Scientist: The target is the ribonuclease P protein component from the Patescibacteria group: MLTRVNRLTGTGNFDRVKEEGSLFQSESFAIAILLREDEEPSRFGFIVSNKISKRANIRNKIKRILREAVKANLPELKSGFDVIFLVKKVALARQTKDIMNEVSVVFKKADLFK

The starting design is a 71-residue minibinder: MIIEFDSKKVSPVRLYMLYLENGVDPDEVLRQYQEAKKKFPGKRFIITIEVIPDGDDDNKAIVSFKEVDDQ

The two are predicted to dock like this:
Amino acid sequence: MLTRVNRLTGTGNFDRVKEEGSLFQSESFAIAILLREDEEPSRFGFIVSNKISKRANIRNKIKRILREAVKANLPELKSGFDVIFLVKKVALARQTKDIMNEVSVVFKKADLFK
Amino acid sequence: MIIEFDSKKVSPVRLYMLYLENGVDPDEVLRQYQEAKKKFPGKRFIITIEVIPDGDDDNKAIVSFKEVDDQ
Repeated sequence: MLTRVNRLTGTGNFDRVKEEGSLFQSESFAIAILLREDEEPSRFGFIVSNKISKRANIRNKIKRILREAVKANLPELKSGFDVIFLVKKVALARQTKDIMNEVSVVFKKADLFK
Repeated sequence: MIIEFDSKKVSPVRLYMLYLENGVDPDEVLRQYQEAKKKFPGKRFIITIEVIPDGDDDNKAIVSFKEVDDQ
């Protein structure tokens, strides 16, 4: 589970990423990324729409997989970013290992690694 | 549902989320938006999105772009 300092919280913080962020595509999700003007830890948020699945346990499973993928990469990631995962319906059909690989690939594409 | 917005006031992330939350393919909408920016380089345009039912609990979007002059 992500520690509190790496959790993106607050409607205003989410809205800033939605308004100003850059979008990077993967097969199972996209990420929206905004560089802050500080040196604080990067923060991650996860959005899984009811349109993707109406079952909360399924939505929460996908969020948990993504949190573990972020946690696994976190020591190698830059600070100062706010990041939102925007999950696609395809994620329902993907294995955990494939989703975790996608996270690493998209983080490299977005230049989030140190 | 019909949504209109100004290209100067809407972000690509907001567009992506709007379509994702309405069950429309968000990758296609983003592609159409980028094509419109190429067709109207440096110009302001109005984006009109009509979301209509497409059978079994799915929706589709009819997207149109109209160049506008500044006042």

How does it sit?

Colleague: Every structure and binding effect here comes from computation, not experiment. The binder's first helix lays Val13, Tyr16, Met17 and Leu20 over a hydrophobic patch that includes target Leu23, Ala30, Ala32 and Leu86. Binder Ser11 and Arg14 meet the target helix carrying Lys18 and Glu19, while Asp27, on the binder's second helix, pairs with target Lys88. This design is our baseline until another beats it.

Scientist: Take S11Y/M17R/L20I. Binder Ser11 hydrogen-bonds to the backbone of target Lys18, Met17 touches Lys18, Ile47 and Leu86, and Leu20 rests on Leu86. Would you estimate better, worse or similar binding?

Colleague: Likely worse, with no reliable pose. Arginine may be unwelcome between a lysine and hydrophobic side chains, but three contacts change together.

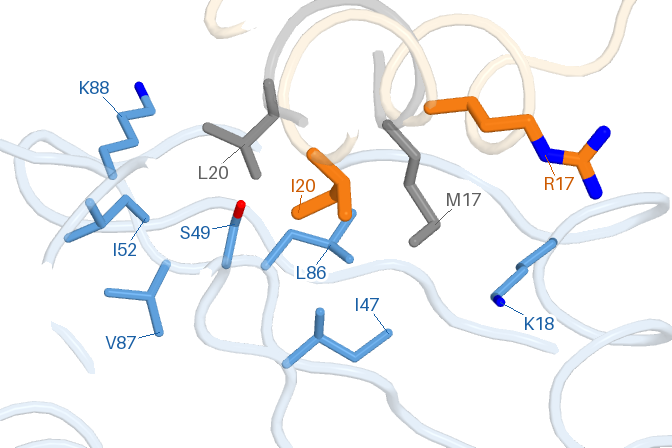
L20I and M17R overlaid on the baseline pose near target Lys18 and Leu86, with old side chains gray, new ones orange and target residues blue. Dashes in these pictures mark polar contacts in a single prediction; the description keeps to bonds found in a majority of the models.

Scientist: In Y16Q/Y19A/L30I, binder Tyr16 lies on target Leu23, Ala30 and Leu86, Tyr19 has no stable contact, and Leu30 grazes Leu23 and Gln25. Does affinity improve?

Colleague: Yes, predicted affinity improves greatly, making this the baseline. Gln16 keeps that packing and adds a hydrogen bond to target Gln25. Ile30 settles on Leu23, and binder Leu20 and Pro26 reach Lys88. A closer fit seems plausible, though no edit is isolated.

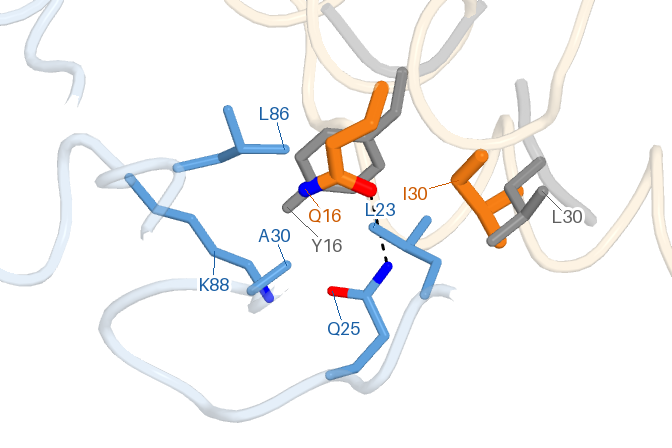
Y16Q and L30I near target Leu23, Gln25, Ala30 and Leu86.

Scientist: Categorise S11T/R14S/M17R/L20Y. Binder Ser11 and Met17 meet target Lys18, Arg14 forms salt bridges with Asp15 and Glu19, and Leu20 touches Leu86 and Lys88.

Colleague: Strongly affinity-reducing in the prediction, with no dependable pose. Arg17 again brings charge to a greasy site, and tyrosine may be too bulky at 20.

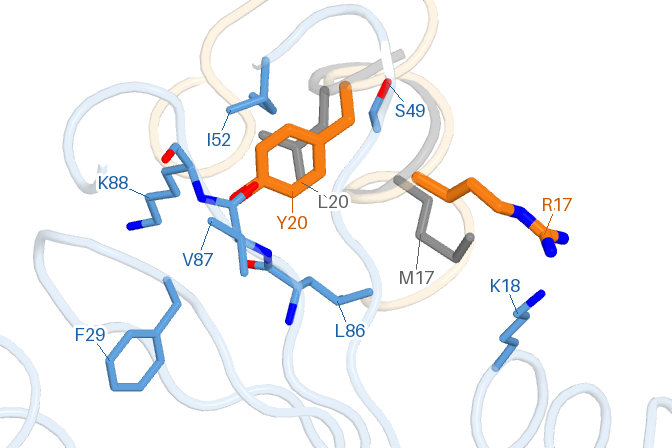
L20Y and M17R overlaid on the baseline pose near target Lys18, Leu86 and Lys88.

Scientist: Does S11D/L20E/E21I leave binding unchanged? Binder Ser11 bonds to target Lys18, Leu20 covers Leu86, and Glu21 skims Ser49 and Lys51.

Colleague: No, predicted binding falls sharply and the placement is uncertain. Burying glutamate against Leu86 is probably costly, and aspartate cannot normally donate a hydrogen bond as serine does.

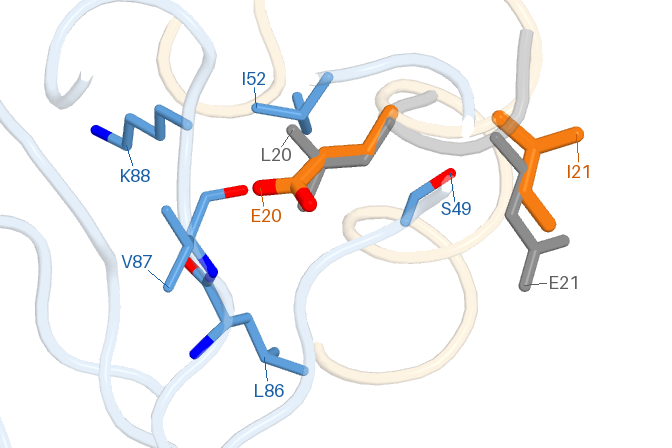
L20E and E21I overlaid on the baseline pose near target Ser49, Leu86 and Lys88.

Scientist: Would R14I/L20F/G23P loosen the hold? Binder Arg14 pairs with target Asp15 and Glu19, Leu20 sits on Leu86, and Gly23 brushes Lys51.

Colleague: Yes, the modelled hold loosens greatly, leaving no trustworthy pose. Phenylalanine may crowd the leucine's site, or proline may strain the binder's loop.

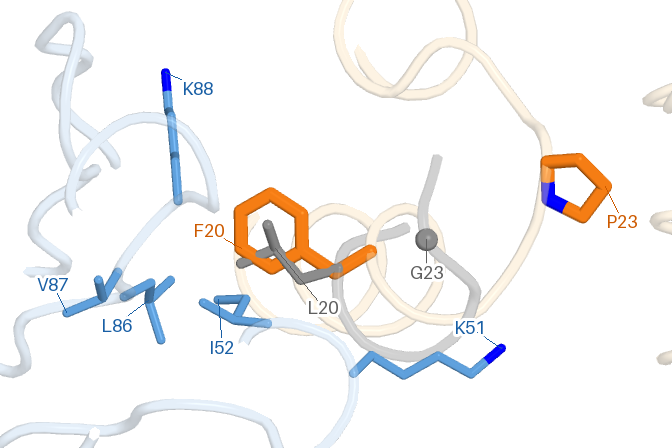
L20F and G23P near target Lys51, Leu86 and Lys88.

Scientist: With S11N/P12Y/D57Q, would binding suffer? Binder Ser11 meets target Lys18 and Glu19, Pro12 grazes Leu23, and Asp57 grazes Lys51 and Lys89.

Colleague: Yes, predicted binding suffers badly, and no clear pose emerges. Serine followed by proline is a common helix start, so replacing both might disturb the helix as well as the hydrogen bond.

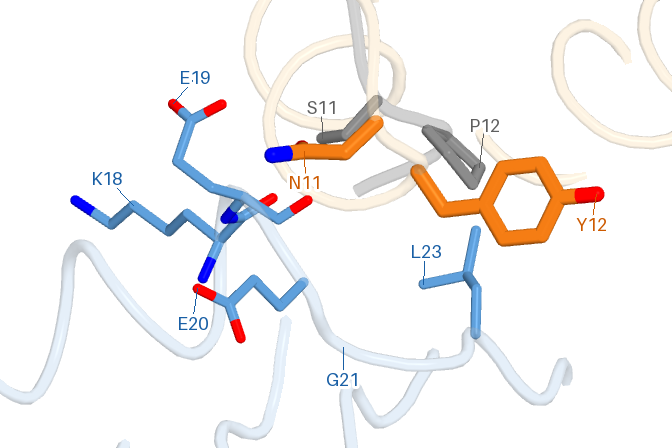
S11N and P12Y overlaid on the baseline pose near target Lys18, Glu19 and Leu23.

Scientist: Estimate the effect of V13S/L20E/D27L. Binder Val13 nestles among target Lys18, Gly21, Leu23 and Ala32, Leu20 covers Leu86, and Asp27 pairs with Lys88.

Colleague: It likely impairs binding severely, and the pose is unresolved. Two hydrophobic contacts turn polar and a salt bridge partner disappears, so any of the three could matter.

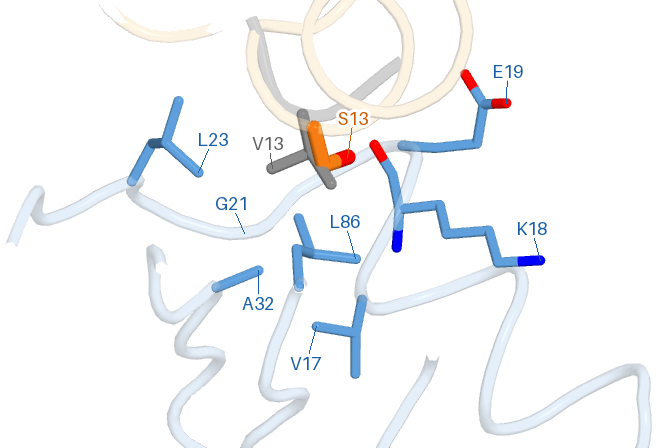
V13S overlaid on the baseline pose near target Lys18, Leu23 and Ala32.

Scientist: Does Q16L/L20F/E21A/D58N raise affinity? Binder Gln16 bonds to target Gln25, Leu20 touches Leu86, Glu21 skims Ser49 and Lys51, and Asp58 pairs with Lys89.

Colleague: No, computed affinity drops steeply, without a credible pose. Phe20 is again a suspect, but the variant also gives up a hydrogen-bonding side chain and two negative charges near target lysines.

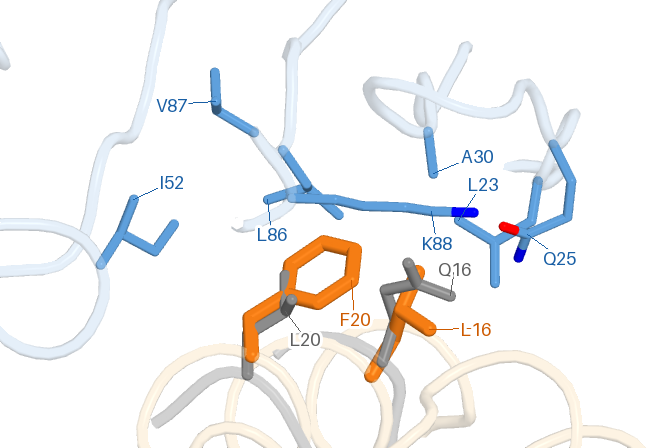
L20F and Q16L near target Leu23, Gln25 and Leu86.

Scientist: How would you class I3F/R14Q/M17I? Binder Ile3 has no lasting contact, Arg14 pairs with target Asp15 and Glu19 but lies close to Lys18, and Met17 touches Lys18 and Leu86.

Colleague: Predicted to be affinity-enhancing, so it becomes the baseline. Gln14 still lies against Lys18 and Glu19, without the salt bridges or the repulsion from Lys18. Ile17 keeps methionine's partners, and Phe3 stays off the interface. Charge relief and a less flexible side chain at 17 could both help.

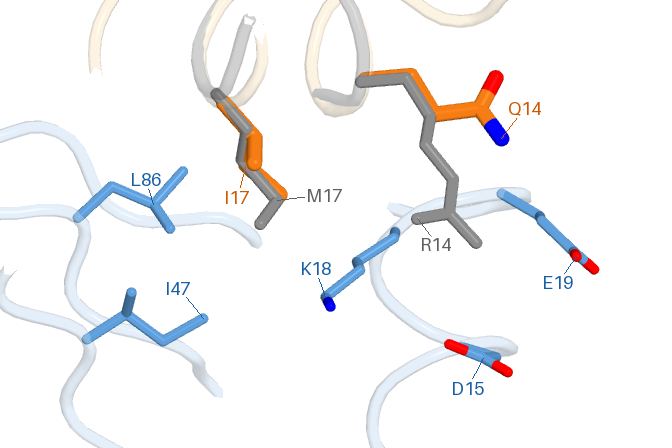
R14Q and M17I near target Asp15, Lys18, Glu19 and Leu86.

Scientist: Is binding the same after V13M/Q14Y/Q16R? Binder Val13 touches target Lys18, Leu23 and Ala32, Gln14 touches Lys18 and Glu19, and Gln16 bonds to Gln25.

Colleague: No, predicted binding goes far down, with no settled pose. All three side chains grow, perhaps preventing the helix from seating, and Arg16 brings charge to the hydrophobic patch.

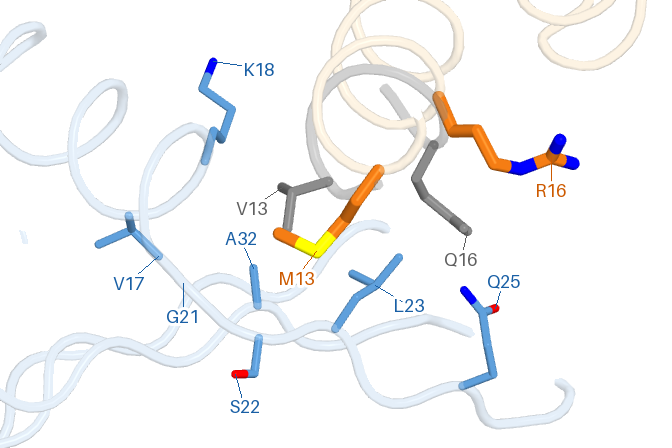
V13M and Q16R near target Lys18, Leu23, Gln25 and Ala32.

Scientist: Would you expect Q14E/I17M/E21D/I30M to weaken the grip? Binder Gln14 lies on target Lys18 and Glu19, Ile17 on Lys18 and Leu86, and Ile30 on Leu23, while Glu21 skims Ser49 and Lys51.

Colleague: Yes, the predicted grip weakens. Glu14 sits near target Glu19, which probably repels it. Met30 only grazes Leu23, and binder Leu20 loses a contact with Val87. Met17 and Asp21 keep their predecessors' partners.

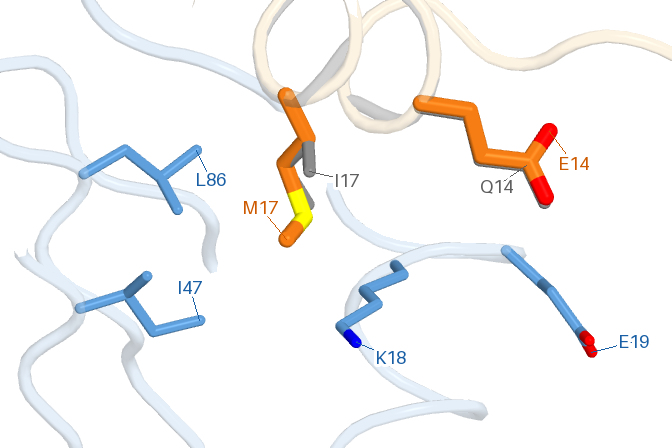
I17M and Q14E near target Lys18, Glu19 and Leu86.

Scientist: Would P12E/Q14N/Q16I/E21Q harm binding? Binder Pro12 and Glu21 touch the target only lightly, Gln14 lies on Lys18 and Glu19, and Gln16 spans Leu23, Ala30 and Leu86 while bonding to Gln25.

Colleague: Yes, the predicted harm is large. Asn14 hardly reaches its partners, and Ile16 loses Ala30 and Gln25. Binder Ser11 and Ile30 also lose packing, although Leu20 gains a backbone hydrogen bond to target Ser49. Shorter side chains at 14 and 16 may leave the interface underfilled.

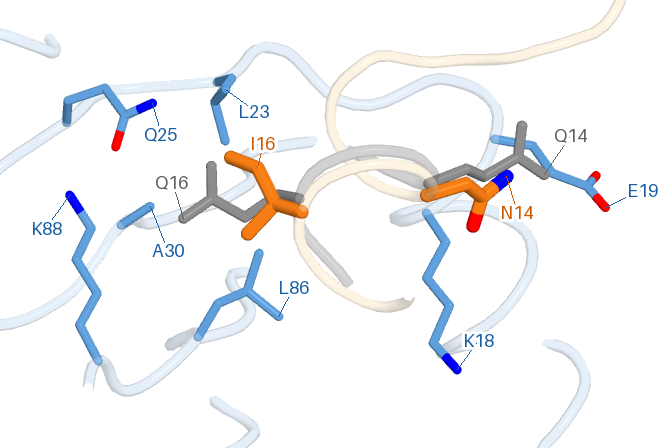
Q16I and Q14N near target Lys18, Glu19, Gln25 and Ala30.

Scientist: What is your estimate for Q16F/I17M/N22L? Binder Gln16 has those same contacts, Ile17 meets target Lys18 and Leu86, and Asn22 brushes Lys51.

Colleague: It likely impairs binding. Phe16 trades the Gln25 bond for contact with Lys88, Met17 keeps both partners, and Leu22 makes no stable contact. Binder Glu21 gains a bond to target Ser49, but Leu20 comes off Leu86 and Val87, which may be the greater cost.

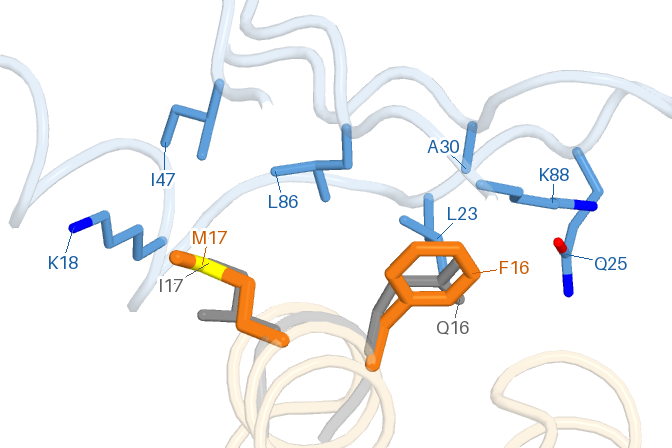
Q16F and I17M near target Lys18, Leu23, Leu86 and Lys88.

Scientist: Does P12V/L20R/N22L/D27H improve affinity? Binder Pro12 grazes target Leu23, Leu20 covers Leu86, Val87 and Lys88, Asn22 brushes Lys51, and Asp27 pairs with Lys88.

Colleague: No, predicted affinity plunges and the pose is indeterminate. Adding a positive charge near Lys88 while removing its acidic partner is a plausible cause.

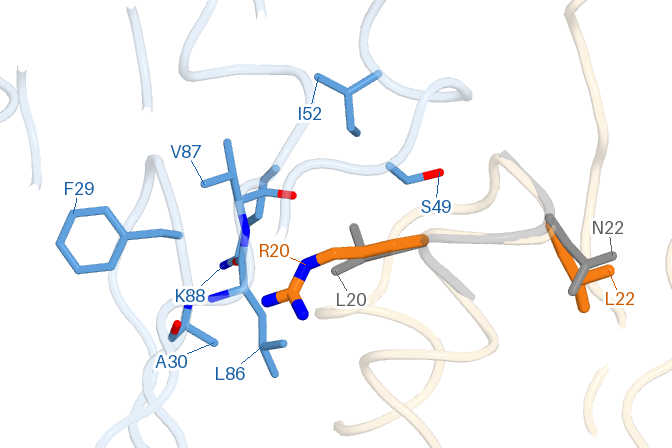
L20R and N22L overlaid on the baseline pose near target Ile52, Leu86 and Lys88.

Scientist: Categorise V13K/D27E/D58Y. Binder Val13 sits among target Lys18, Leu23 and Ala32, while Asp27 and Asp58 pair with Lys88 and Lys89.

Colleague: Strongly affinity-reducing, by prediction. The binder shifts, with Lys13 bonding to the backbone of target Glu19 and Gly21 and Ser11 losing its hold. Glu27 has no stable partner, and Tyr58 lies on Lys89 and Leu92. New contacts, including binder Glu21 pairing with Lys18, apparently cannot compensate. Lysine may not fit valine's niche.

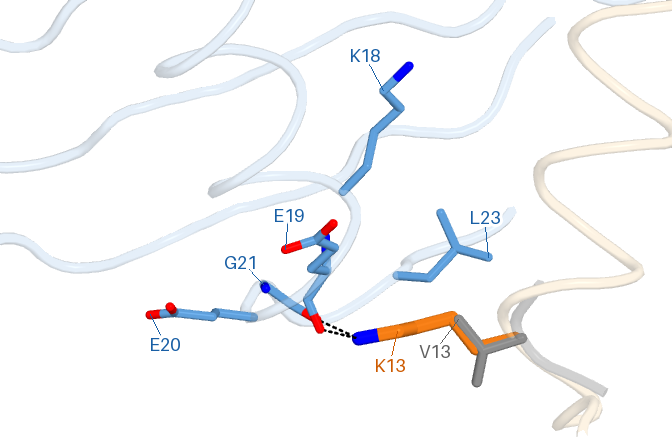
V13K near target Lys18, Glu19, Gly21 and Leu23, with the earlier binder overlaid on the variant's pose.

Scientist: Does S11M/V13I/L20I/E21T leave binding as it is? Binder Ser11 and Val13 meet target Lys18, Leu20 covers Leu86, and Glu21 skims Ser49 and Lys51.

Colleague: No, computed binding falls heavily, with no convincing pose. Methionine lacks serine's hydroxyl, and the isoleucines, though conservative, may be the wrong shape. Their effects cannot be separated.

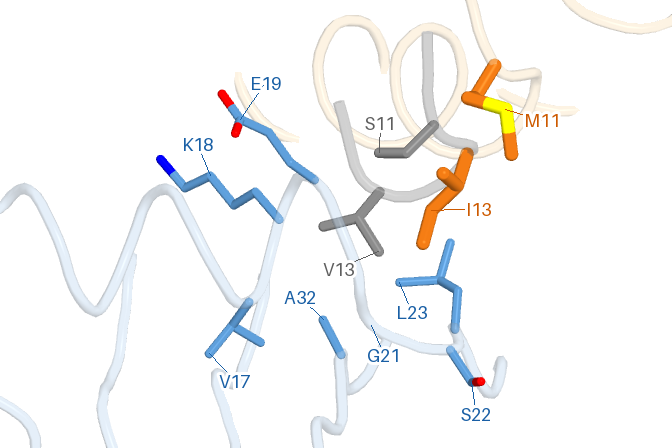
V13I and S11M near target Lys18, Glu19, Leu23 and Ala32.

Scientist: Would Q16F/I17V/N22H/E28H loosen the hold? Binder Gln16 lies on the hydrophobic patch and bonds to target Gln25, Ile17 meets Lys18 and Leu86, Asn22 brushes Lys51, and Glu28 has no lasting contact.

Colleague: No, the predicted hold tightens, and this is the new baseline. Phe16 covers Leu23, Ala30, Leu86 and Lys88, Val17 keeps both partners, and the histidines add no firm contact. Binder Leu20 loses Val87 but stays on Leu86 and gains a backbone bond to Ser49. Phe16 also appeared in a losing step with Met17, so the ring may need a compact neighbour, though positions 22 and 28 differ too.

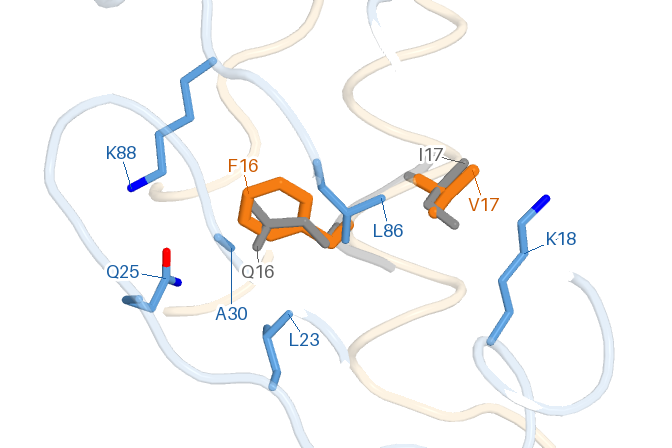
Q16F and I17V near target Lys18, Leu23, Ala30, Leu86 and Lys88.

Scientist: Would binding suffer with Q14R/F16H/L20A/E21L? Binder Gln14 lies on target Lys18 and Glu19, Phe16 spans the patch, Leu20 touches Leu86 and Ser49, and Glu21 skims Ser49 and Lys51.

Colleague: Yes, predicted binding suffers greatly. Arg14 restores a salt bridge to Glu19, and Leu21 remains peripheral. His16 loses Ala30 and Lys88, while Ala20 keeps the backbone bond but no longer reaches Leu86. The lost packing probably outweighs the charge pair.

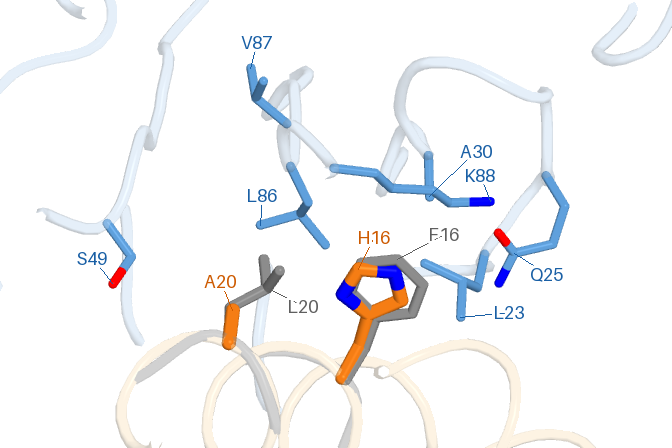
F16H and L20A near target Ala30, Ser49, Leu86 and Lys88.

Scientist: Which design is best overall?

Colleague: The one carrying I3F/R14Q/Y16F/M17V/Y19A/N22H/E28H/L30I. It is predicted to bind far better than the start, with a confidently modelled interface: MIFEFDSKKVSPVQLFVLALEHGVDPDHVIRQYQEAKKKFPGKRFIITIEVIPDGDDDNKAIVSFKEVDDQ

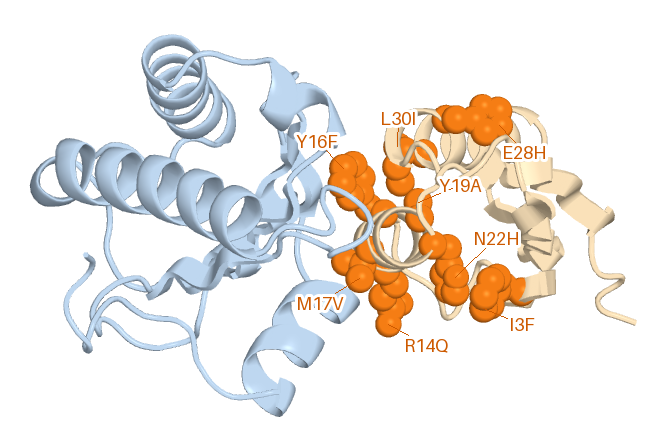
The whole final complex, with the target pale blue, the binder pale orange and side chains that differ from the start as orange spheres.

Scientist: What does this target want from a binder?

Colleague: The predictions favor close hydrophobic packing over target Leu23, Ala30, Ala32 and Leu86. On the binder, that means valine at 13, compact valine or isoleucine at 17, leucine at 20 and isoleucine at 30. Position 16 does well with glutamine bonding to target Gln25, or with phenylalanine alongside Val17.

Around that core, they favor binder Ser11 bonding to the backbone of target Lys18, and neutral Gln14 between the opposite charges of Lys18 and Glu19. Binder Asp27, Asp57 and Asp58 complement target Lys88, Lys54 and Lys89.

They disfavor charge or extra bulk at 13 and 20, arginine at 16 or 17, and glutamate at 14. Every step that replaced binder Ser11, Val13, Leu20 or Asp27 did worse, but edits always came in groups, so each preference remains an inference.